Mutating a nanobody against a DUF4157 protein

The target is a DUF4157 domain-containing protein from Burkholderiaceae.

Target sequence: MKIRIHSIWRVVPVPVIVVRRLPGRVVGISLGPLVLVRHGYHDDWPTLVHELEHCKQFWRGGAVIHLVRYLADPKYRLRTEIEAYRAELAACPPAERKGRLYDSADALAFGYGLGVDARACRRLLRVPG

Starting nanobody, numbered sequentially: QVQLVESGGGLVQAGGSLRLSCAASGFTFSGYRMWWYRQAPGKEREWVAAISGDGSTTWYADSVKGRFTISRDNAKNTVYLQMNSLKPEDTAVYYCNVPIRSANGLLEAYWGQGTQVTVSA

In silico complex, binder last:
Amino acid sequence: MKIRIHSIWRVVPVPVIVVRRLPGRVVGISLGPLVLVRHGYHDDWPTLVHELEHCKQFWRGGAVIHLVRYLADPKYRLRTEIEAYRAELAACPPAERKGRLYDSADALAFGYGLGVDARACRRLLRVPG
Amino acid sequence: QVQLVESGGGLVQAGGSLRLSCAASGFTFSGYRMWWYRQAPGKEREWVAAISGDGSTTWYADSVKGRFTISRDNAKNTVYLQMNSLKPEDTAVYYCNVPIRSANGLLEAYWGQGTQVTVSA
């Protein structure tokens, strides 16, 4: 187990705990103000940025209040995941961005049961410039 | 369906070389970094190498730096691990994998069945 500190908003510390094992196939997850990541994935910056965005949302959303809303309200969960995916995509090298955007949009459209075609989700995930 | 199939393992003498391949399908291959892991008997899987989606950036565990080279061919949806100067301690089942984020935001790794590499003294 290793602990690394990353900053959000350049000043707020986020503990990133590098572990050898996580349950099932999970290799990265945000737990409120901290991140767990399996060894080997901890230097994947776009992946980490996704988790760090959730840490920003934790503090901006009222900490425990944010966590309750995330678990209880599918619309809030969708909005927060779109924000995290957008941050991830913006951190991706251009060569990875298009393919990941398409796959992420398909996953969002299917996973939230929106009845929304993947094209609409792709529009939501596009980042400025 | 995400599918990863490793091949190219075998028995080799210390100091020898092997090239592993991993054929991938079920996702947009060029959009994802790819990883190699290995698992020796009685041990947990450990990270070996990673490569960016376009192949321009590579990362290696300290134990394999200078001996192993990861590469990819996006036209063939295949990632490779060239293993040189093999040592008995490199003996393991080698797995390629890709982490893909599910709809609920969890980052989940998909694994192949693995290919056995055995390095004799």

Every structure and binding outcome here comes from computation, and nothing has been measured.

The first mutant changes the nanobody from G to E at position 31 and R to Y at position 33, both in CDR1. The backbone of G31 hydrogen-bonds to target R100, and R33 forms a salt bridge with target D44. This mutant is predicted to bind more weakly than the starting design, which remains the current lead. E31 keeps the backbone bond, but Y33 merely rests against target D44, so the lost charge pair is a likely cost.

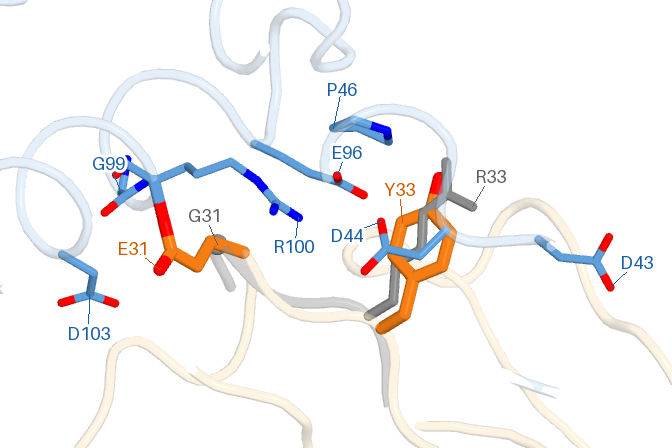
Positions 31 (G to E) and 33 (R to Y), with old side chains gray, new ones orange, and target residues including D44 and R100 blue. These views use one predicted model apiece and draw its polar contacts as dashes; only those that persist from model to model count as bonds in the text.

Next come G to H at position 53 and D to I at position 54 in CDR2, with A to L at position 103 in CDR3. The original residues contact target E96, A95 and Y112, respectively. The result is far inferior by the score and cannot be placed reliably on the target. Added bulk at 53 or 103 may be responsible.

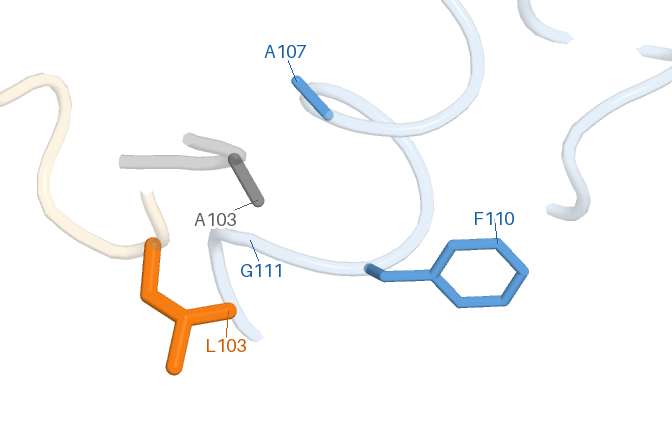
A to L at position 103, near target A107, F110 and G111.

Another mutant pairs G to W at position 31 with L to R at position 107 in CDR3. G31 offers only its backbone bond, while L107 lies against target V27, G28 and T47 and pairs its backbone with that of V27. Predicted binding is tighter, and this becomes the current lead. W31 covers target K98, G99 and Y102, although nanobody T28 loses its contacts. R107 retains the backbone pairing and adds a salt bridge to target D44 and a hydrogen bond to target T47. The broad ring on a helix, the new charge pair, or both could explain the gain.

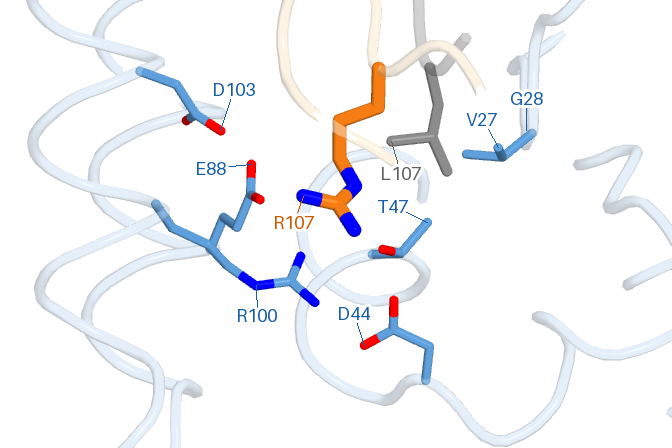
L to R at position 107, near target V27, D44 and T47.

That design receives S to D at position 30, G to S at position 105 and R to A at position 107. S30 grazes target A95, the G105 backbone bonds to target Y85, and R107 bridges to target D44. The mutant is far inferior by the score, and its placement is uncertain. Alanine cannot supply the salt bridge, though the other mutations may also hurt.

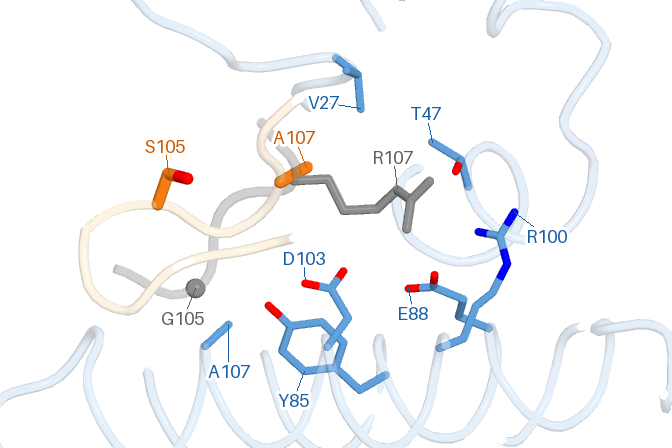
Positions 107 (R to A) and 105 (G to S), near target V27, T47 and Y85.

Now consider G to A at position 53 with I to F at position 100. The G53 backbone bonds to target E96, and I100 touches target D103. Superior by the score, this mutant takes over as the current lead. A53 keeps the bond and settles against target A95 and E96, while F100 still meets target D103. A methyl group may fill a small gap beside the helix, but the two mutations cannot be credited separately.

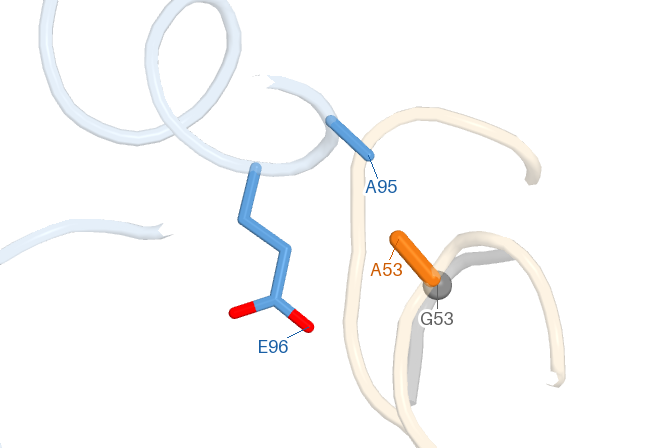
G to A at position 53, near target A95 and E96.

Three CDR3 mutations follow: P to L at position 99, R to T at position 107 and E to K at position 108. P99 touches target Y41, R107 holds target V27 and D44, and E108 lies along target R25 and V26. The mutant is predicted to bind much more weakly. L99 reaches target V27 as well as Y41, but T107 loses both salt bridge and backbone pairing. K108 makes no lasting contact, perhaps because target R25 repels it.

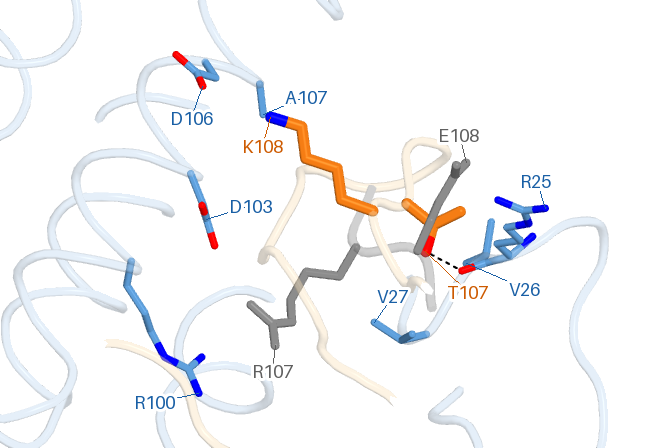
Positions 107 (R to T) and 108 (E to K), near target R25, V26 and V27.

A different combination is Y to N at position 32, P to A at position 99 and E to L at position 108. Y32 hydrogen-bonds to target G99 and D103, P99 meets target Y41, and E108 meets target R25 and V26. This mutant is predicted to bind more tightly and becomes the current lead. N32 has no stable contact, while A99 and L108 keep the same neighbours. Salt bridges appear from nanobody E46 to target R20 and from nanobody R101 to target E51. Leucine may better suit the target's valine and the hydrocarbon stem of its arginine, although its contribution is not isolated.

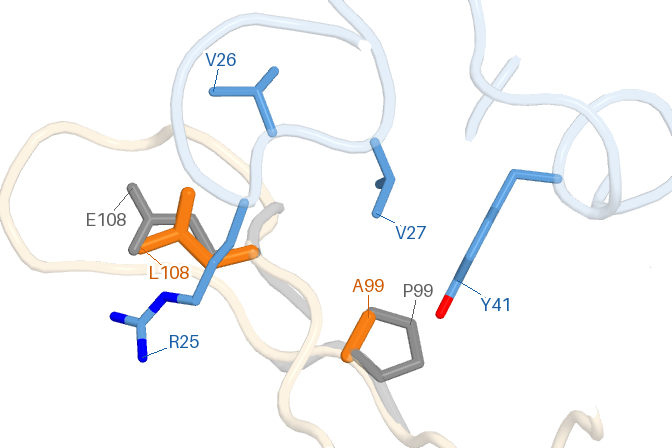
Positions 108 (E to L) and 99 (P to A), near target R25, V26 and Y41.

The next mutant has S to N at position 52, A to G at position 53 and F to I at position 100. S52 brushes target E96, A53 sits against it with a backbone bond, and F100 touches target D103. By the score, it is inferior. N52 stays peripheral, and neither G53 nor I100 holds a steady contact, suggesting that at least one of the residues they replace helps seat the loops.

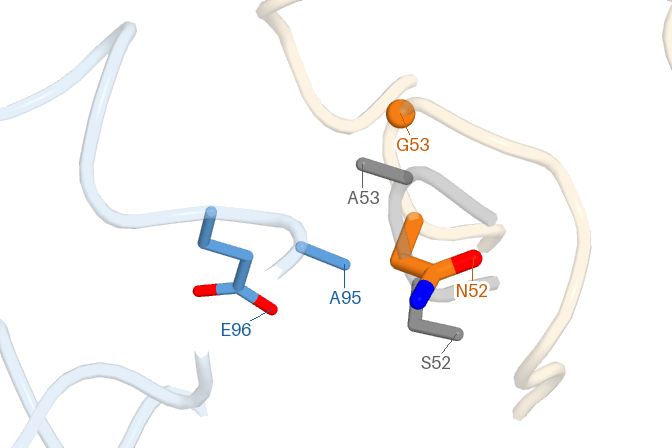
Positions 53 (A to G) and 52 (S to N), near target A95 and E96.

F to D at position 100 is then combined with A to S at position 103. F100 rests on target D103, and A103 shares a backbone hydrogen bond with target G111. Predicted binding weakens. S103 loses that bond, and D100 puts a negative charge beside target D103, which probably repels it.

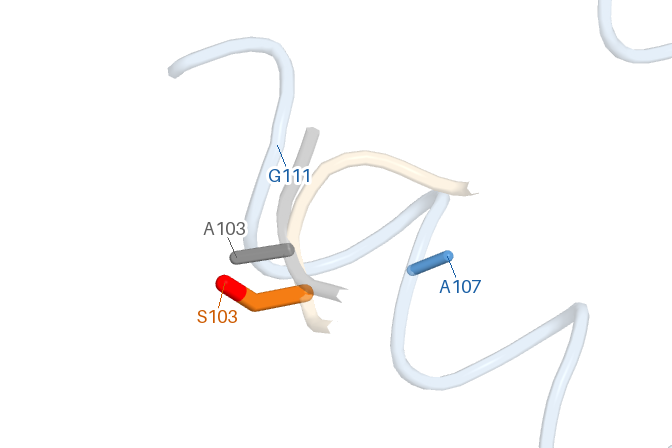
A to S at position 103, near target A107 and G111.

Another pairing is F to N at position 100 and L to V at position 108. F100 contacts target D103, and L108 contacts target R25 and V26. The mutant is about level by the score, so the current lead stays. Both new residues keep those partners. Position 100 apparently does not require a ring, and a smaller aliphatic residue seems adequate at 108.

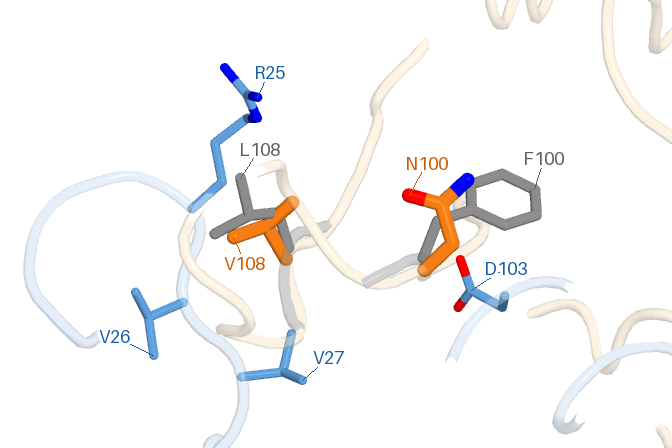
Positions 108 (L to V) and 100 (F to N), near target R25, V26 and D103.

Next are R to L at position 33 and L to Q at position 106. In the current lead, R33 forms salt bridges with target D44 and E96, while L106 lies on target I29. The mutant is far inferior by the score. L33 touches target E96 without pairing with its charge, Q106 shifts to target V26, and nanobody A53 loses its hold. Both electrostatic and hydrophobic matching probably suffer.

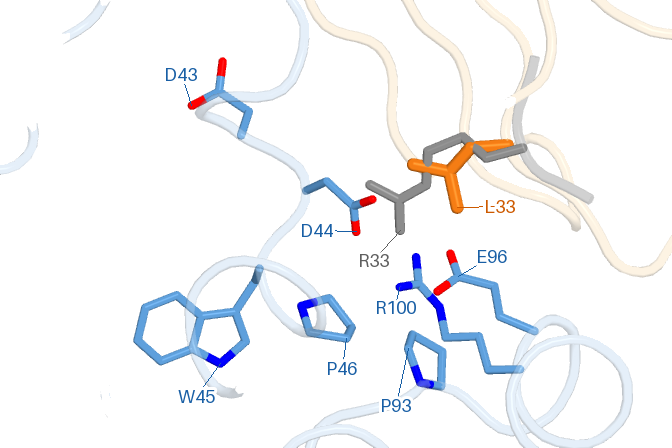
R to L at position 33, near target D44, E96 and R100.

Take R to E at position 107 with L to F at position 108. R107 engages target V27 and D44, and L108 covers target R25 and V26. Much weaker binding is predicted, with no dependable arrangement of the complex. Reversing the charge beside target D44 is a plausible cause, though the phenylalanine may contribute.

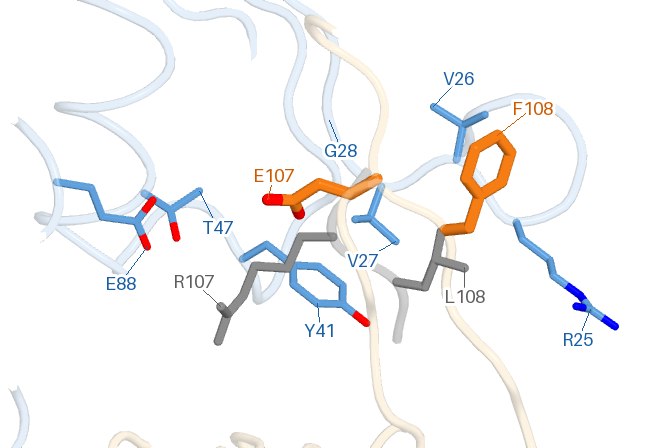
Positions 107 (R to E) and 108 (L to F), near target R25, V26 and V27.

The following mutant carries R to P at position 33 and V to T at position 98. R33 links target D44 and E96, whereas V98 only skims target Y41. It proves far inferior by the score, and its contacts cannot be trusted. Proline removes the positive charge and may also distort the backbone.

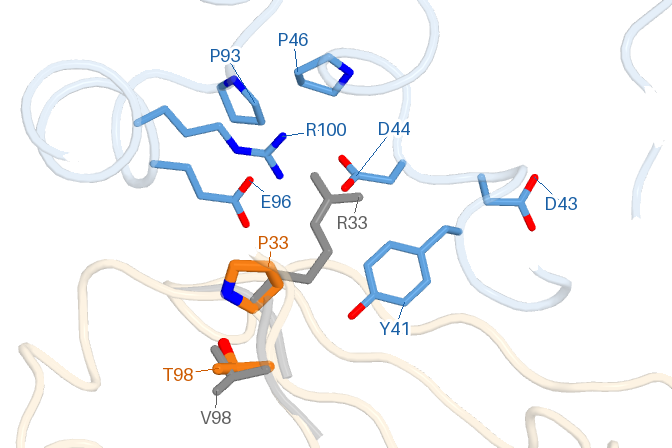
Positions 33 (R to P) and 98 (V to T), overlaid on the current lead's pose near target Y41, D44 and E96.

G to E at position 105 is tried with R to N at position 107. G105 sits at the fringe of target Y85 and Y112, and R107 bonds to target V27 and D44. The mutant is predicted to bind far more weakly, and no clear binding geometry emerges. Losing the salt bridge or the flexibility of glycine could account for this.

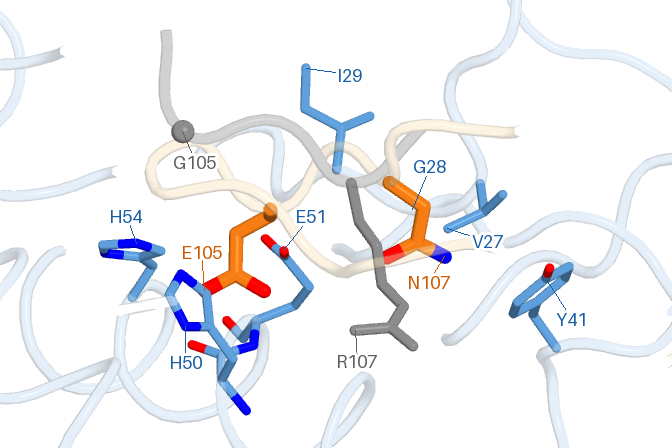
Positions 107 (R to N) and 105 (G to E), overlaid on the current lead's pose near target V27, H50 and E51.

Now take R to Y at position 107 and L to I at position 108. The arginine pairs with target D44, and the leucine lies against target R25 and V26. This mutant is inferior by the score. I108 keeps the same contacts, and Y107 preserves the backbone bond to target V27 while hydrogen-bonding to target D44 and T47. These bonds may be a poor substitute for the salt bridge, and nanobody W35 and E46 lose contacts too.

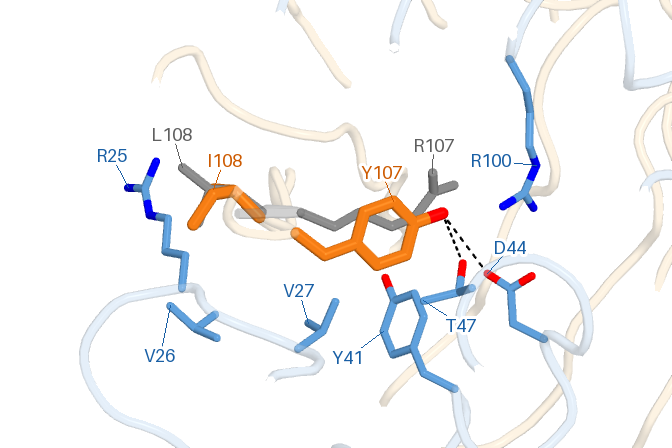
Positions 107 (R to Y) and 108 (L to I), near target R25, V26, V27 and D44.

A related mutant joins R to Y at position 107 with L to E at position 108, again replacing the partners of target D44, R25 and V26. It is far inferior to the current lead by the score. Y107 still bonds to target V27 and D44, but E108 touches only target R25. Because this mutant differs from the previous one only at 108, the larger loss points to glutamate, which probably suits target V26 less well than isoleucine does.

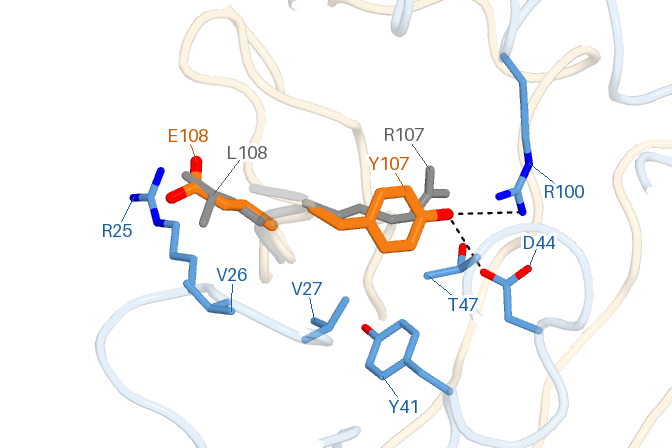
Positions 107 (R to Y) and 108 (L to E), near target R25, V26, V27 and D44.

Another set comprises W to F at position 31, R to Y at position 33 and S to N at position 52. W31 spans target K98, G99 and Y102, R33 bridges target D44 and E96, and S52 grazes the latter. Predicted binding is much weaker. F31 no longer reaches target Y102. Y33 and N52 both hydrogen-bond to target E96, which apparently fails to offset the smaller ring and missing salt bridges.

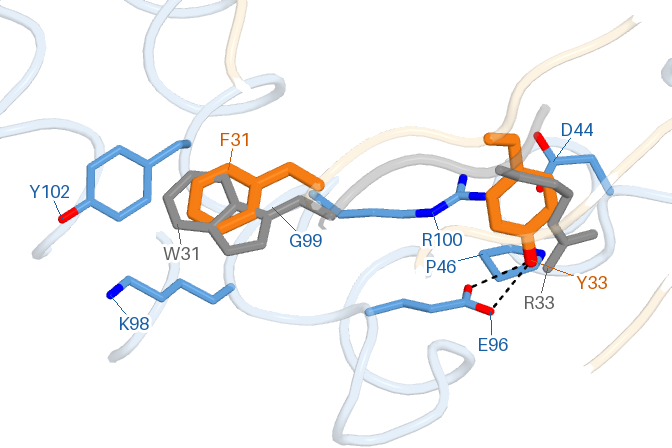
Positions 33 (R to Y) and 31 (W to F), near target D44, E96 and Y102.

A to T at position 103 is paired with A to V at position 109. These alanines form backbone hydrogen bonds with target G111 and R25, respectively. The mutant is predicted to bind more weakly. Both bonds survive, T103 touches target F110, and V109 meets target R25, V27 and Y41, so local contacts do not explain the decline. The lost salt bridge between nanobody R101 and target E51 may matter.

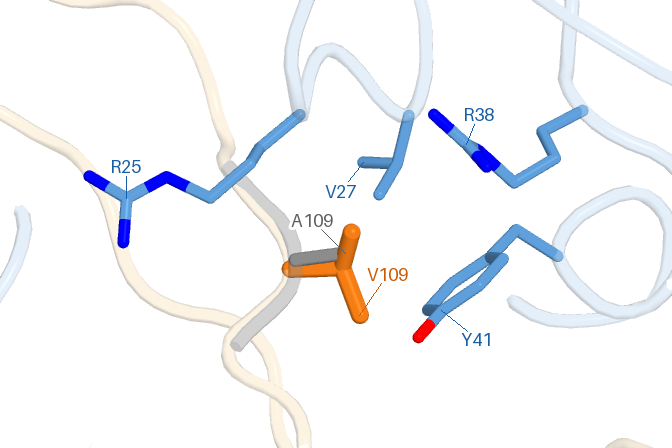
A to V at position 109, near target R25, V27 and Y41.

The best design overall is therefore the current lead, which carries W31, N32, A53, A99, F100, R107 and L108. It is far superior to the starting design by the score, and its interface is predicted with confidence.

Final sequence: QVQLVESGGGLVQAGGSLRLSCAASGFTFSWNRMWWYRQAPGKEREWVAAISADGSTTWYADSVKGRFTISRDNAKNTVYLQMNSLKPEDTAVYYCNVAFRSANGLRLAYWGQGTQVTVSA

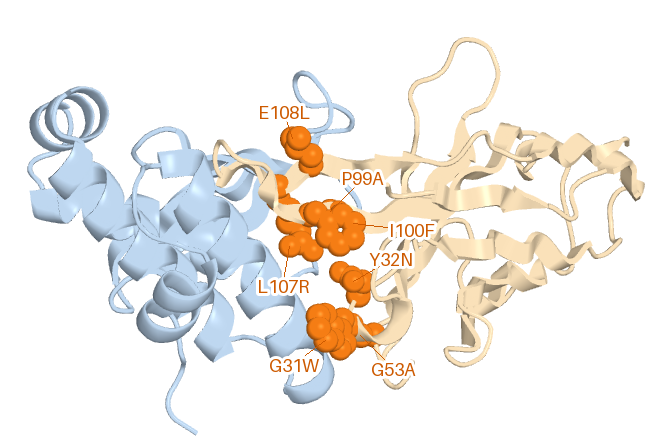
The final complex, with the target pale blue, the nanobody pale orange and the mutated side chains as orange spheres.

For this target, the predictions favor arginine at nanobody positions 33 and 107, the first facing target D44 and E96 and the second sharing D44. Every mutant replacing either arginine fares worse, although each also carries other mutations. They also favor a broad aromatic residue at 31, against the target helix around G99, and an aliphatic residue at 108, beside target R25 and V26.

In the model, the backbone at nanobody positions 107 and 109 pairs with target V27 and R25, nanobody R101 bridges target E51 and E88, and nanobody L106 covers target I29. Nanobody W35, Y37 and W47 meet the target loop around G40 and Y41, though they, like R101, are untested by mutation.

The predictions lean toward keeping positions 53, 103, 105 and 109 small. They argue against acidic residues at 100, 107 and 108, and against trading either arginine's salt bridges for hydrogen bonds from a neutral side chain.